Client: Which surface of the target does the nanobody cover? The target is a Strongyloidea protein containing a translation elongation factor EFTu/EF1A C-terminal domain.

Target sequence: MALMSVSSKPLCCHRFVASLFLLSHSASHICVGFQATVCIGSVRQTAAIVDMDRPFLEQGKWATVMFELMSAPEHIRSGTPLILRQGRTKGMGEVINVIED

Starting nanobody: EVQLVESGGGLVQPGGSLRLSCAASDYTSSIYYDGWYRQAPGKGREFVAAIYSDGSTYYADSVKGRFTISRDNSKNTVYLQMNSLRAEDTAVYYCAAAVNSDGLKTYWGQGTQVTVSS

Structure prediction before any mutation:
């Protein structure tokens, strides 16, 4: 079934919460302040981590992360898959909640 | 909403000790972690120590072996025992609680000053 379809409208936002699995990373971990390109459907933009459910995220682990878009607000729907890339850093996840502007 | 109140800061000589406390109101949301951060004048806020809901702990390299975080769940209180204090430990110390409220919400205390000076 479409788990988010009834309540999942794209919302204009600068910030959103997502799950993130860190597939690879060139350092030991990422934390608040880390910036990377996020891809969410047709959205492709640099976002910064501004909060996490842990102080650090290591390779091979999940975190709940709040992202802030660095350029412009975008229309984002909860439930949409997320890809994160920056150099050798790769991650994947899903948008959980959107903080509407 | 979670309210956090720090105490235990003060002036101490190098090599001395302090114990910080962070009393929290009751939660209705599940906790991801409680932690301590610090901010020296003119610098960004930096991580110090965390204790996760399962009791495991994590420390910044600069404080390992000198600082200990602990939690008393019966009092909703988190402690930071700071030993072998150095001048570079001088900062405002903030406690934080990250909880599952709409996925993620972090609450912060107002801070307590720690000054390490002769």
């Amino acid at each position: 079934m479409a788990l988010m379809s009834v309540s999942s409208k794209p919302l204009c936002c600068h910030r959103f919460v997502a799950s993130l699995f860190l597939l690879s990373h060139s350092a030991s971990h990422i934390c608040v302040g880390f910036q990377a390109t996020v891809c969410i459907g047709s959205v492709r933009q640099t976002a910064a981590i501004v909060d996490m459910d842990r102080p650090f995220l290591e390779q091979g682990k999940w975190a709940t992360v709040m992202f802030e878009l660095m350029s412009a607000p975008e229309h984002i729907r909860s439930g949409t898959p997320l890809i994160l890339r920056q150099g050798r850093t790769k991650g994947m996840g899903e948008v959980i909640n959107v903080i509407e502007d | 909403e979670v309210q956090l109140v720090e105490s235990g800061g003060g002036l101490v000589q190098p090599g001395g000790s302090l114990r910080l406390s962070c009393a929290a109101s009751d939660y209705t949301s599940s906790i991801y972690y409680d932690g301590w951060y610090r901010q020296a004048p003119g610098k960004g806020r930096e991580f110090v120590a965390a204790i996760y809901s399962d009791g495991s702990t994590y420390y910044a390299d600069s404080v390992k072996g000198r600082f200990t975080i602990s939690r008393d769940n019966s009092k909703n209180t988190v402690y930071l025992q700071m030993n072998s204090l150095r001048a570079e430990d001088t900062a405002v110390y903030y406690c934080a609680a990250a909880v599952n409220s709409d996925g993620l919400k972090t609450y912060w205390g107002q801070g307590t000053q720690v000054t390490v000076s002769s």

Consultant: It covers a strand and loop running from the target's Asp51 to Phe56, plus a neighbouring strand from Thr64 to Met66. The patch mixes charged and hydrophobic side chains. All structures and binding changes here are computed, not measured. Every substitution is in the nanobody, and numbering is sequential along each chain, without an antibody scheme.

Client: Does Ser101 to Asp weaken or strengthen binding?

Consultant: Neither; predicted binding is steady. This CDR3 position makes no consistent target contact with either side chain, so the new charge has no obvious partner. The starting design remains the current lead.

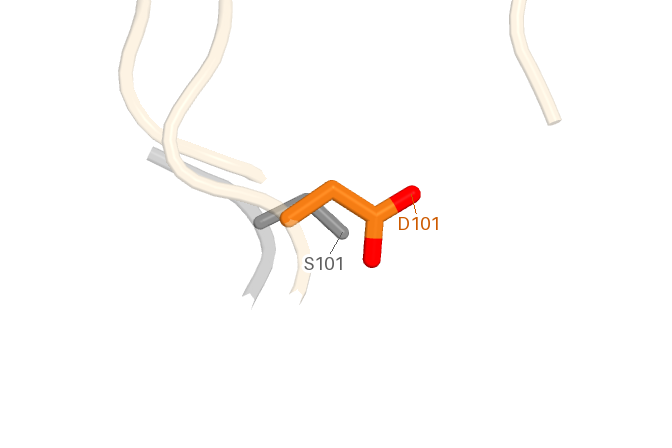
Ser101 to Asp, with no target residue near enough to draw; close-ups show the old side chain in gray, the new in orange and target residues in blue. These views use one predicted model apiece and draw its polar contacts as dashes; the description keeps to bonds found in a majority of the models.

Client: How's binding affected by Asp102 to Gly?

Consultant: Positively, in the prediction. Asp102, in CDR3, only grazes the target's Val17 and Asn97, whereas Gly102 makes a backbone hydrogen bond to Asn97. Removing the carboxylate may let the loop settle against that strand. This candidate becomes the current lead.

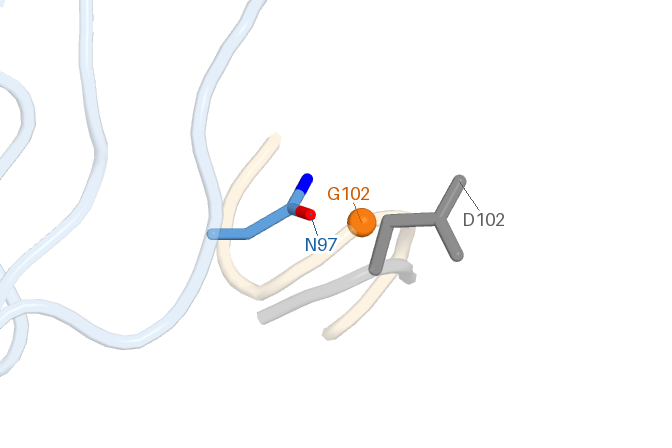
Asp102 to Gly, beside target Asn97.

Client: Characterise the effect of Tyr33 to Gln.

Consultant: Unfavourable: predicted binding suffers badly. Tyr33, in CDR1, lies against the target's Asp53, Arg54 and Pro55, and with glutamine no reliable binding pose emerges. A flat ring can cover proline and the nonpolar stem of arginine, which a slender amide probably cannot match.

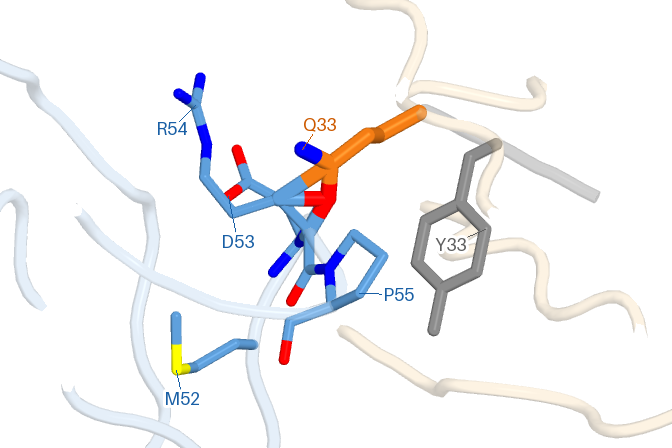
Tyr33 to Gln, with target Met52, Asp53, Arg54 and Pro55.

Client: Evaluate Leu104 to Gly: better binder, worse binder, or equivalent?

Consultant: A much worse binder, by the prediction. Leu104 of CDR3 nestles between the target's Asp51 to Asp53 and Thr64 to Met66. Glycine removes the whole side chain, presumably leaving that hollow empty, and the complex becomes uncertain.

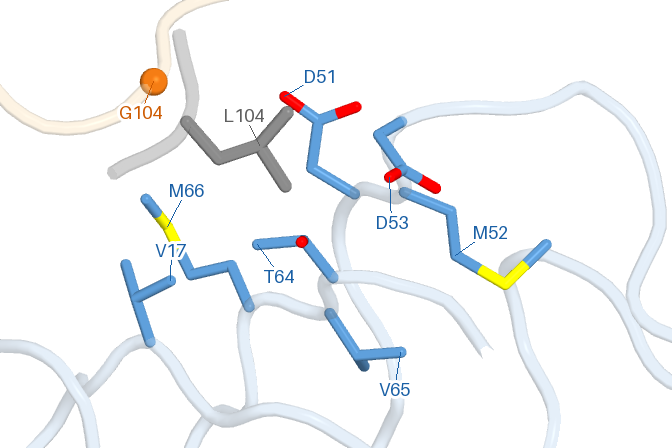
Leu104 to Gly, overlaid on the earlier pose, with target Val17, Asp51 to Asp53 and Thr64 to Met66.

Client: True or false: Leu104 to Met would boost affinity.

Consultant: False; predicted affinity drops sharply. Methionine is hydrophobic too, yet no convincing arrangement replaces leucine's fit between the target strands. Shape seems to matter here, since methionine is longer, unbranched and more flexible.

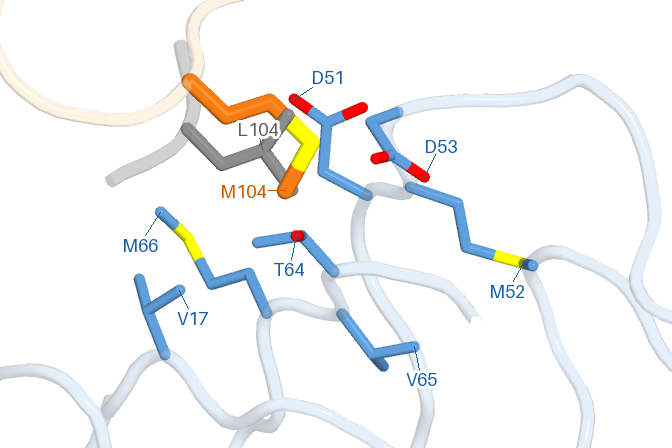
Leu104 to Met, with target Val17, Asp51 to Asp53 and Thr64 to Met66.

Client: Does Gly102 to Leu weaken or strengthen binding?

Consultant: Neither; it's expected to hold steady. The hydrogen bond to the target's Asn97 uses the backbone, and leucine preserves it. That suggests the earlier gain comes from losing aspartate more than from glycine's flexibility. The current lead keeps Gly102.

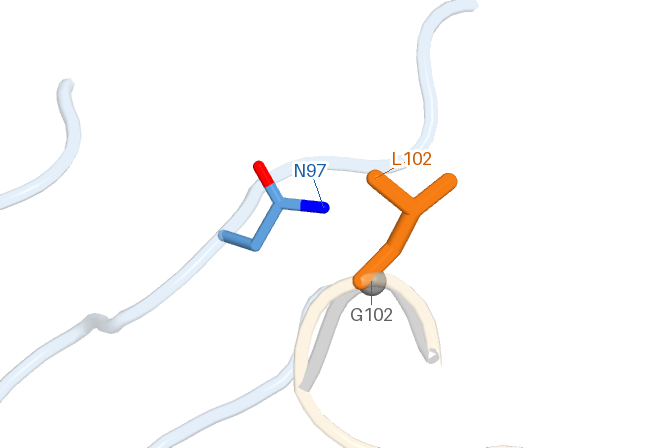
Gly102 to Leu, beside target Asn97.

Client: How's binding affected by Tyr33 to Met?

Consultant: Very negatively, as modelled. Tyrosine's packing against the target's Asp53 to Pro55 gives way to an unresolved pose. A flexible nonpolar chain apparently does not stand in for the ring.

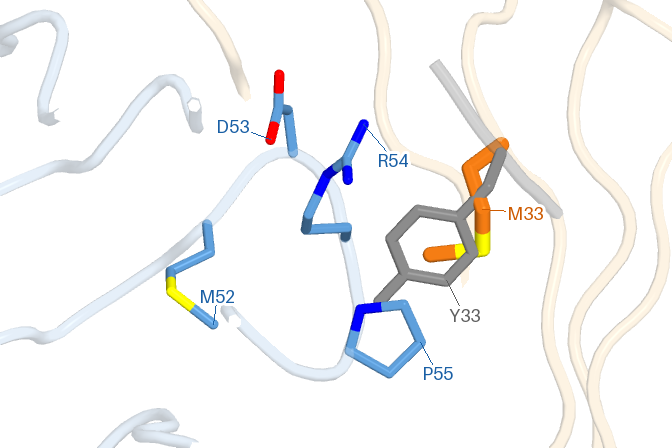
Tyr33 to Met, overlaid on the earlier pose, with target Met52 to Pro55.

Client: Characterise the effect of Tyr33 to Lys.

Consultant: Neutral: predicted binding is about the same, although the nanobody shifts. In place of the ring's packing, Lys33 forms a salt bridge with the target's Asp51. The nanobody's Tyr32 gains a hydrogen bond to Asp51 and contact with target Met52, while its Tyr58 moves from target Phe56 to Pro55. Framework residue Phe47 loses Pro55, and Gly102 loses its bond to target Asn97. The gains seem to offset the losses, and the current lead keeps Tyr33.

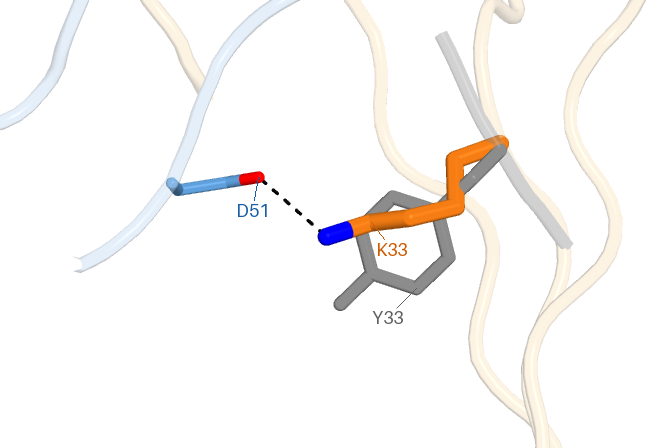
Tyr33 to Lys, with the old binder overlaid on the new pose, beside target Asp51.

Client: Evaluate Tyr32 to Pro: better, worse, or equivalent?

Consultant: Predicted to be far worse. Tyr32 rests on the target's Asp53, and the proline version finds no dependable pose. Proline removes the aromatic ring and restricts the backbone, so it could also distort CDR1 around Tyr33.

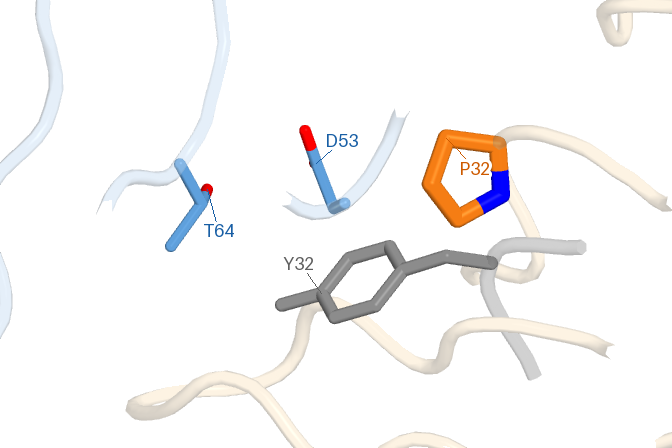
Tyr32 to Pro, with target Asp53 and Thr64.

Client: True or false: Gly103 to Ala would boost affinity.

Consultant: False; computed affinity goes down. Gly103, in CDR3, just brushes the target's Val17 and Thr64, while alanine brushes Asn97. The neighbours suffer: Gly102 loses its bond to target Asn97, and Leu104 loses target Met66. The added methyl may alter how the loop sits.

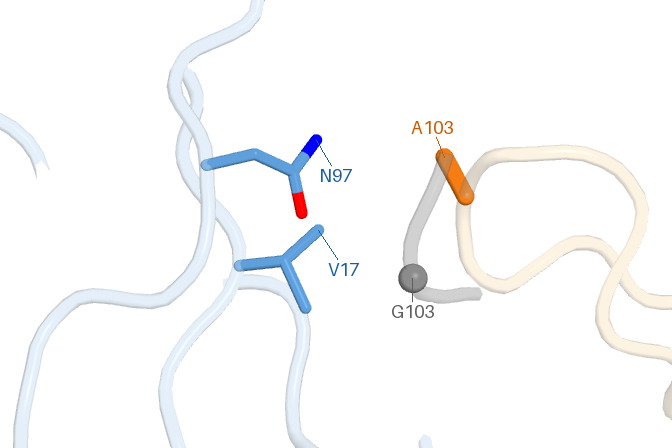
Gly103 to Ala, with target Val17 and Asn97.

Client: Does Thr106 to Leu weaken or strengthen binding?

Consultant: It greatly weakens predicted binding, leaving no trustworthy pose. Thr106, in CDR3, hydrogen bonds to the target's Asp51 through both backbone and side chain. Leucine lacks the hydroxyl and would put nonpolar bulk beside a carboxylate, a likely reason for the loss.

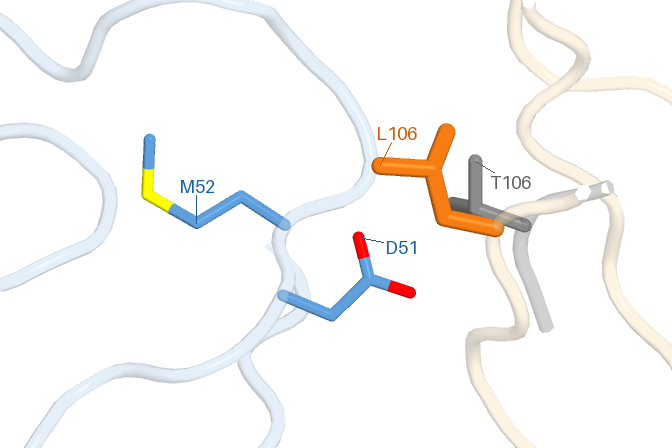
Thr106 to Leu, overlaid on the earlier pose, with target Asp51 and Met52.

Client: How's binding affected by Leu104 to Ile?

Consultant: It isn't, really, in the prediction. Isoleucine keeps contact with the target's Asp51, Met52, Thr64 and Val65, though not Asp53 or Met66. Set beside glycine and methionine, this suggests the hollow suits a compact, branched hydrophobic group. Leu104 stays.

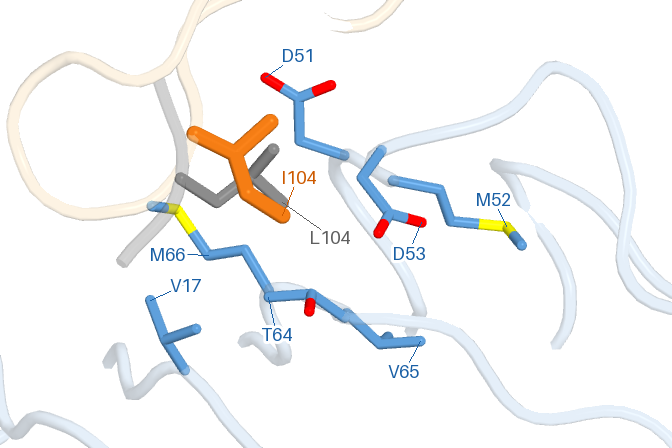
Leu104 to Ile, with target Val17, Asp51 to Asp53 and Thr64 to Met66.

Client: Characterise the effect of Tyr33 to Ser.

Consultant: Strongly unfavourable: modelled binding suffers, and the nanobody's placement is unclear. Serine retains a hydroxyl, but is probably too short to cover the target's Asp53 to Pro55 as tyrosine does.

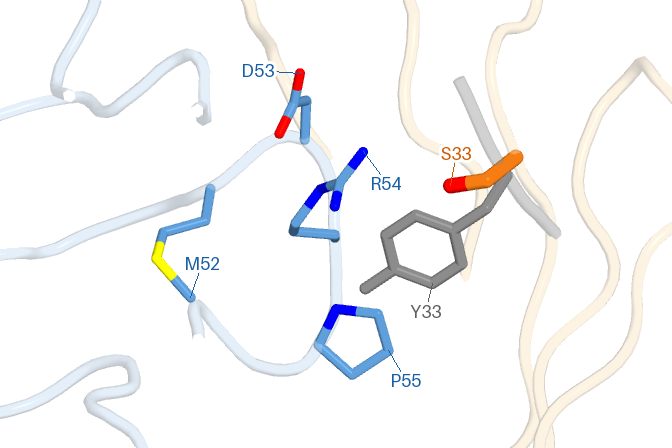
Tyr33 to Ser, overlaid on the earlier pose, with target Met52 to Pro55.

Client: Evaluate Gly103 to Lys: better, worse, or equivalent?

Consultant: A far worse binder is expected. Glycine's light touch on the target's Val17 and Thr64 gives way to a complex that cannot be placed with confidence. A positive charge may sit poorly near valine, or the loop may be disturbed; the contacts don't say which.

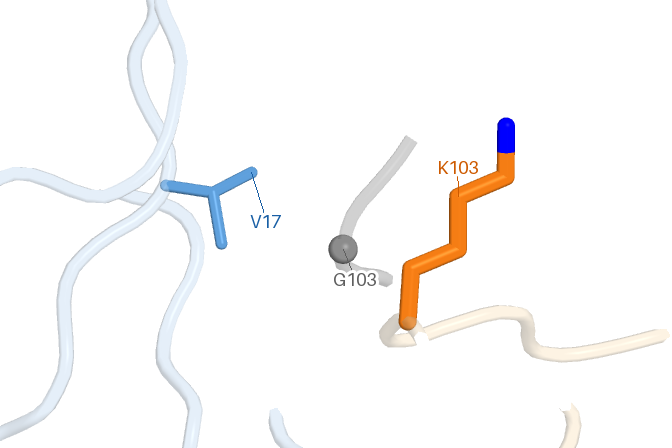
Gly103 to Lys, beside target Val17.

Client: True or false: Tyr33 to Leu would boost affinity.

Consultant: False; predicted affinity falls steeply, with no settled pose. Like glutamine, methionine and serine, leucine offers neither tyrosine's flat face for the target's Asp53 to Pro55 nor lysine's charge for Asp51, which may explain their shared outcome.

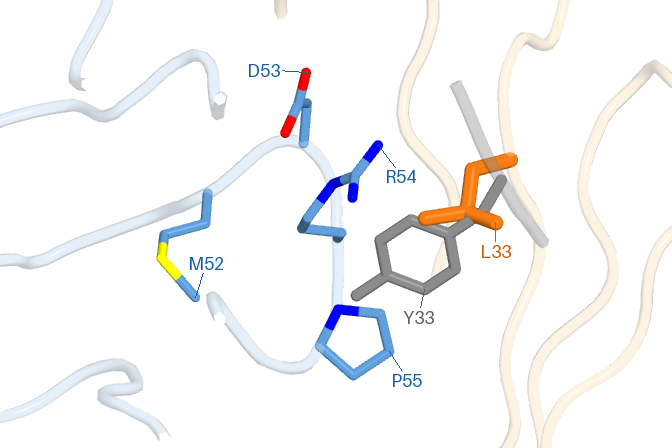
Tyr33 to Leu, overlaid on the earlier pose, with target Met52 to Pro55.

Client: Does Tyr58 to Asp weaken or strengthen binding?

Consultant: It strengthens predicted binding by a large margin. This CDR2 position lies against the target's Phe56 both before and after, so the contacts don't explain the gain. A smaller side chain might ease crowding, or its charge might complement the target's Arg54, but no such salt bridge appears. This candidate, with Gly102 and Asp58, becomes the current lead.

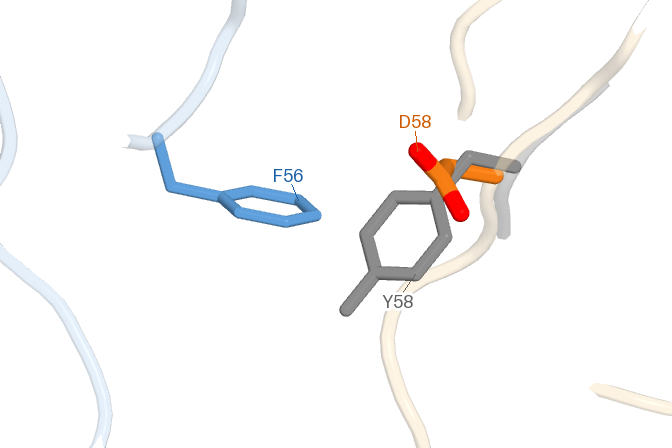
Tyr58 to Asp, beside target Phe56.

Client: How's binding affected by Ala98 to Phe?

Consultant: Very negatively, the prediction says. Ala98, at the base of CDR3, only skims the target's Met52, and phenylalanine yields no credible pose. There may be too little room for a ring, either against the target or within the nanobody.

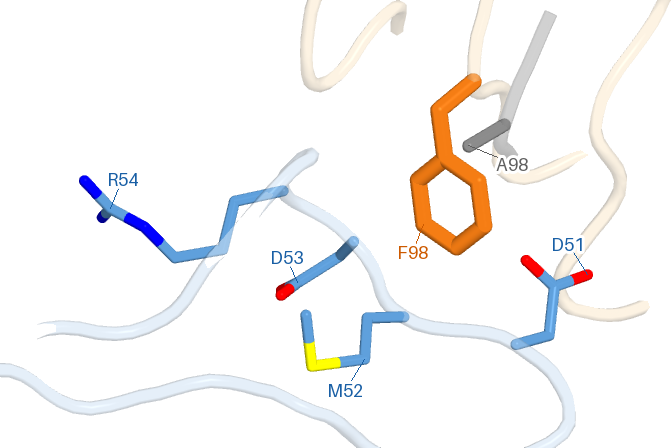
Ala98 to Phe, with target Asp51 to Arg54.

Client: Characterise the effect of Gly103 to Gln.

Consultant: Neutral: computed binding is essentially unaltered. Glutamine trades glycine's faint contacts for packing against the target's Ile99. That may compensate for Gly102 losing its bond to target Asn97, and Leu104 losing target Val17 and Met66. Size alone therefore cannot explain the alanine and lysine results. Gly103 stays.

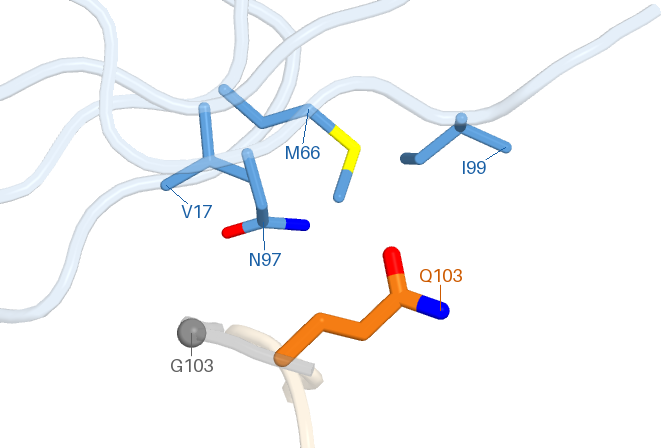
Gly103 to Gln, with target Val17, Met66, Asn97 and Ile99.

Client: Evaluate Gly102 to Tyr: better, worse, or equivalent?

Consultant: Equivalent, as predicted. The backbone bond to the target's Asn97 survives, as it does with leucine, and the ring adds no steady contact. The current lead is unchanged.

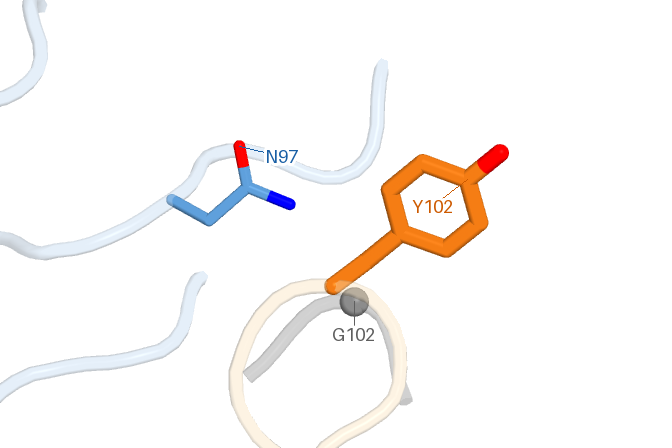
Gly102 to Tyr, beside target Asn97.

Client: Which design comes out best overall?

Consultant: The one combining Asp102 to Gly with Tyr58 to Asp. Its modelled interface is confident, and its predicted binding is far better than the starting nanobody's.

Final sequence: EVQLVESGGGLVQPGGSLRLSCAASDYTSSIYYDGWYRQAPGKGREFVAAIYSDGSTDYADSVKGRFTISRDNSKNTVYLQMNSLRAEDTAVYYCAAAVNSGGLKTYWGQGTQVTVSS

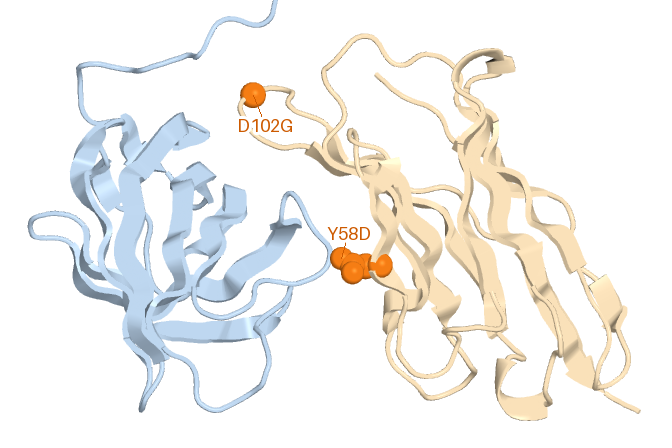
The final complex, with the target pale blue, the nanobody pale orange and the changed side chains, Asp58 and Gly102, as orange spheres.

Client: So what does this target want from a binder?

Consultant: The predictions favour a branched hydrophobic residue, leucine or isoleucine, at nanobody position 104, between the target strands carrying Met52 and Val65. They favour Thr106 for hydrogen bonding to target Asp51, and Tyr32 and Tyr33 against the target's Asp53 to Pro55 loop. Lys33 is a comparable alternative in a shifted pose. The nanobody's Phe47, Ala50 and Tyr52 also meet that loop around Pro55, though no candidate tests them.

Beside target Phe56, aspartate is preferred to tyrosine at nanobody position 58, for reasons that remain unclear. At 102, glycine, leucine and tyrosine all allow the backbone bond to target Asn97, and at 103 glycine or glutamine serves.

In the nanobody, the predictions argue against proline at 32; glutamine, methionine, serine or leucine at 33; phenylalanine at 98; aspartate at 102; alanine or lysine at 103; glycine or methionine at 104; and leucine at 106.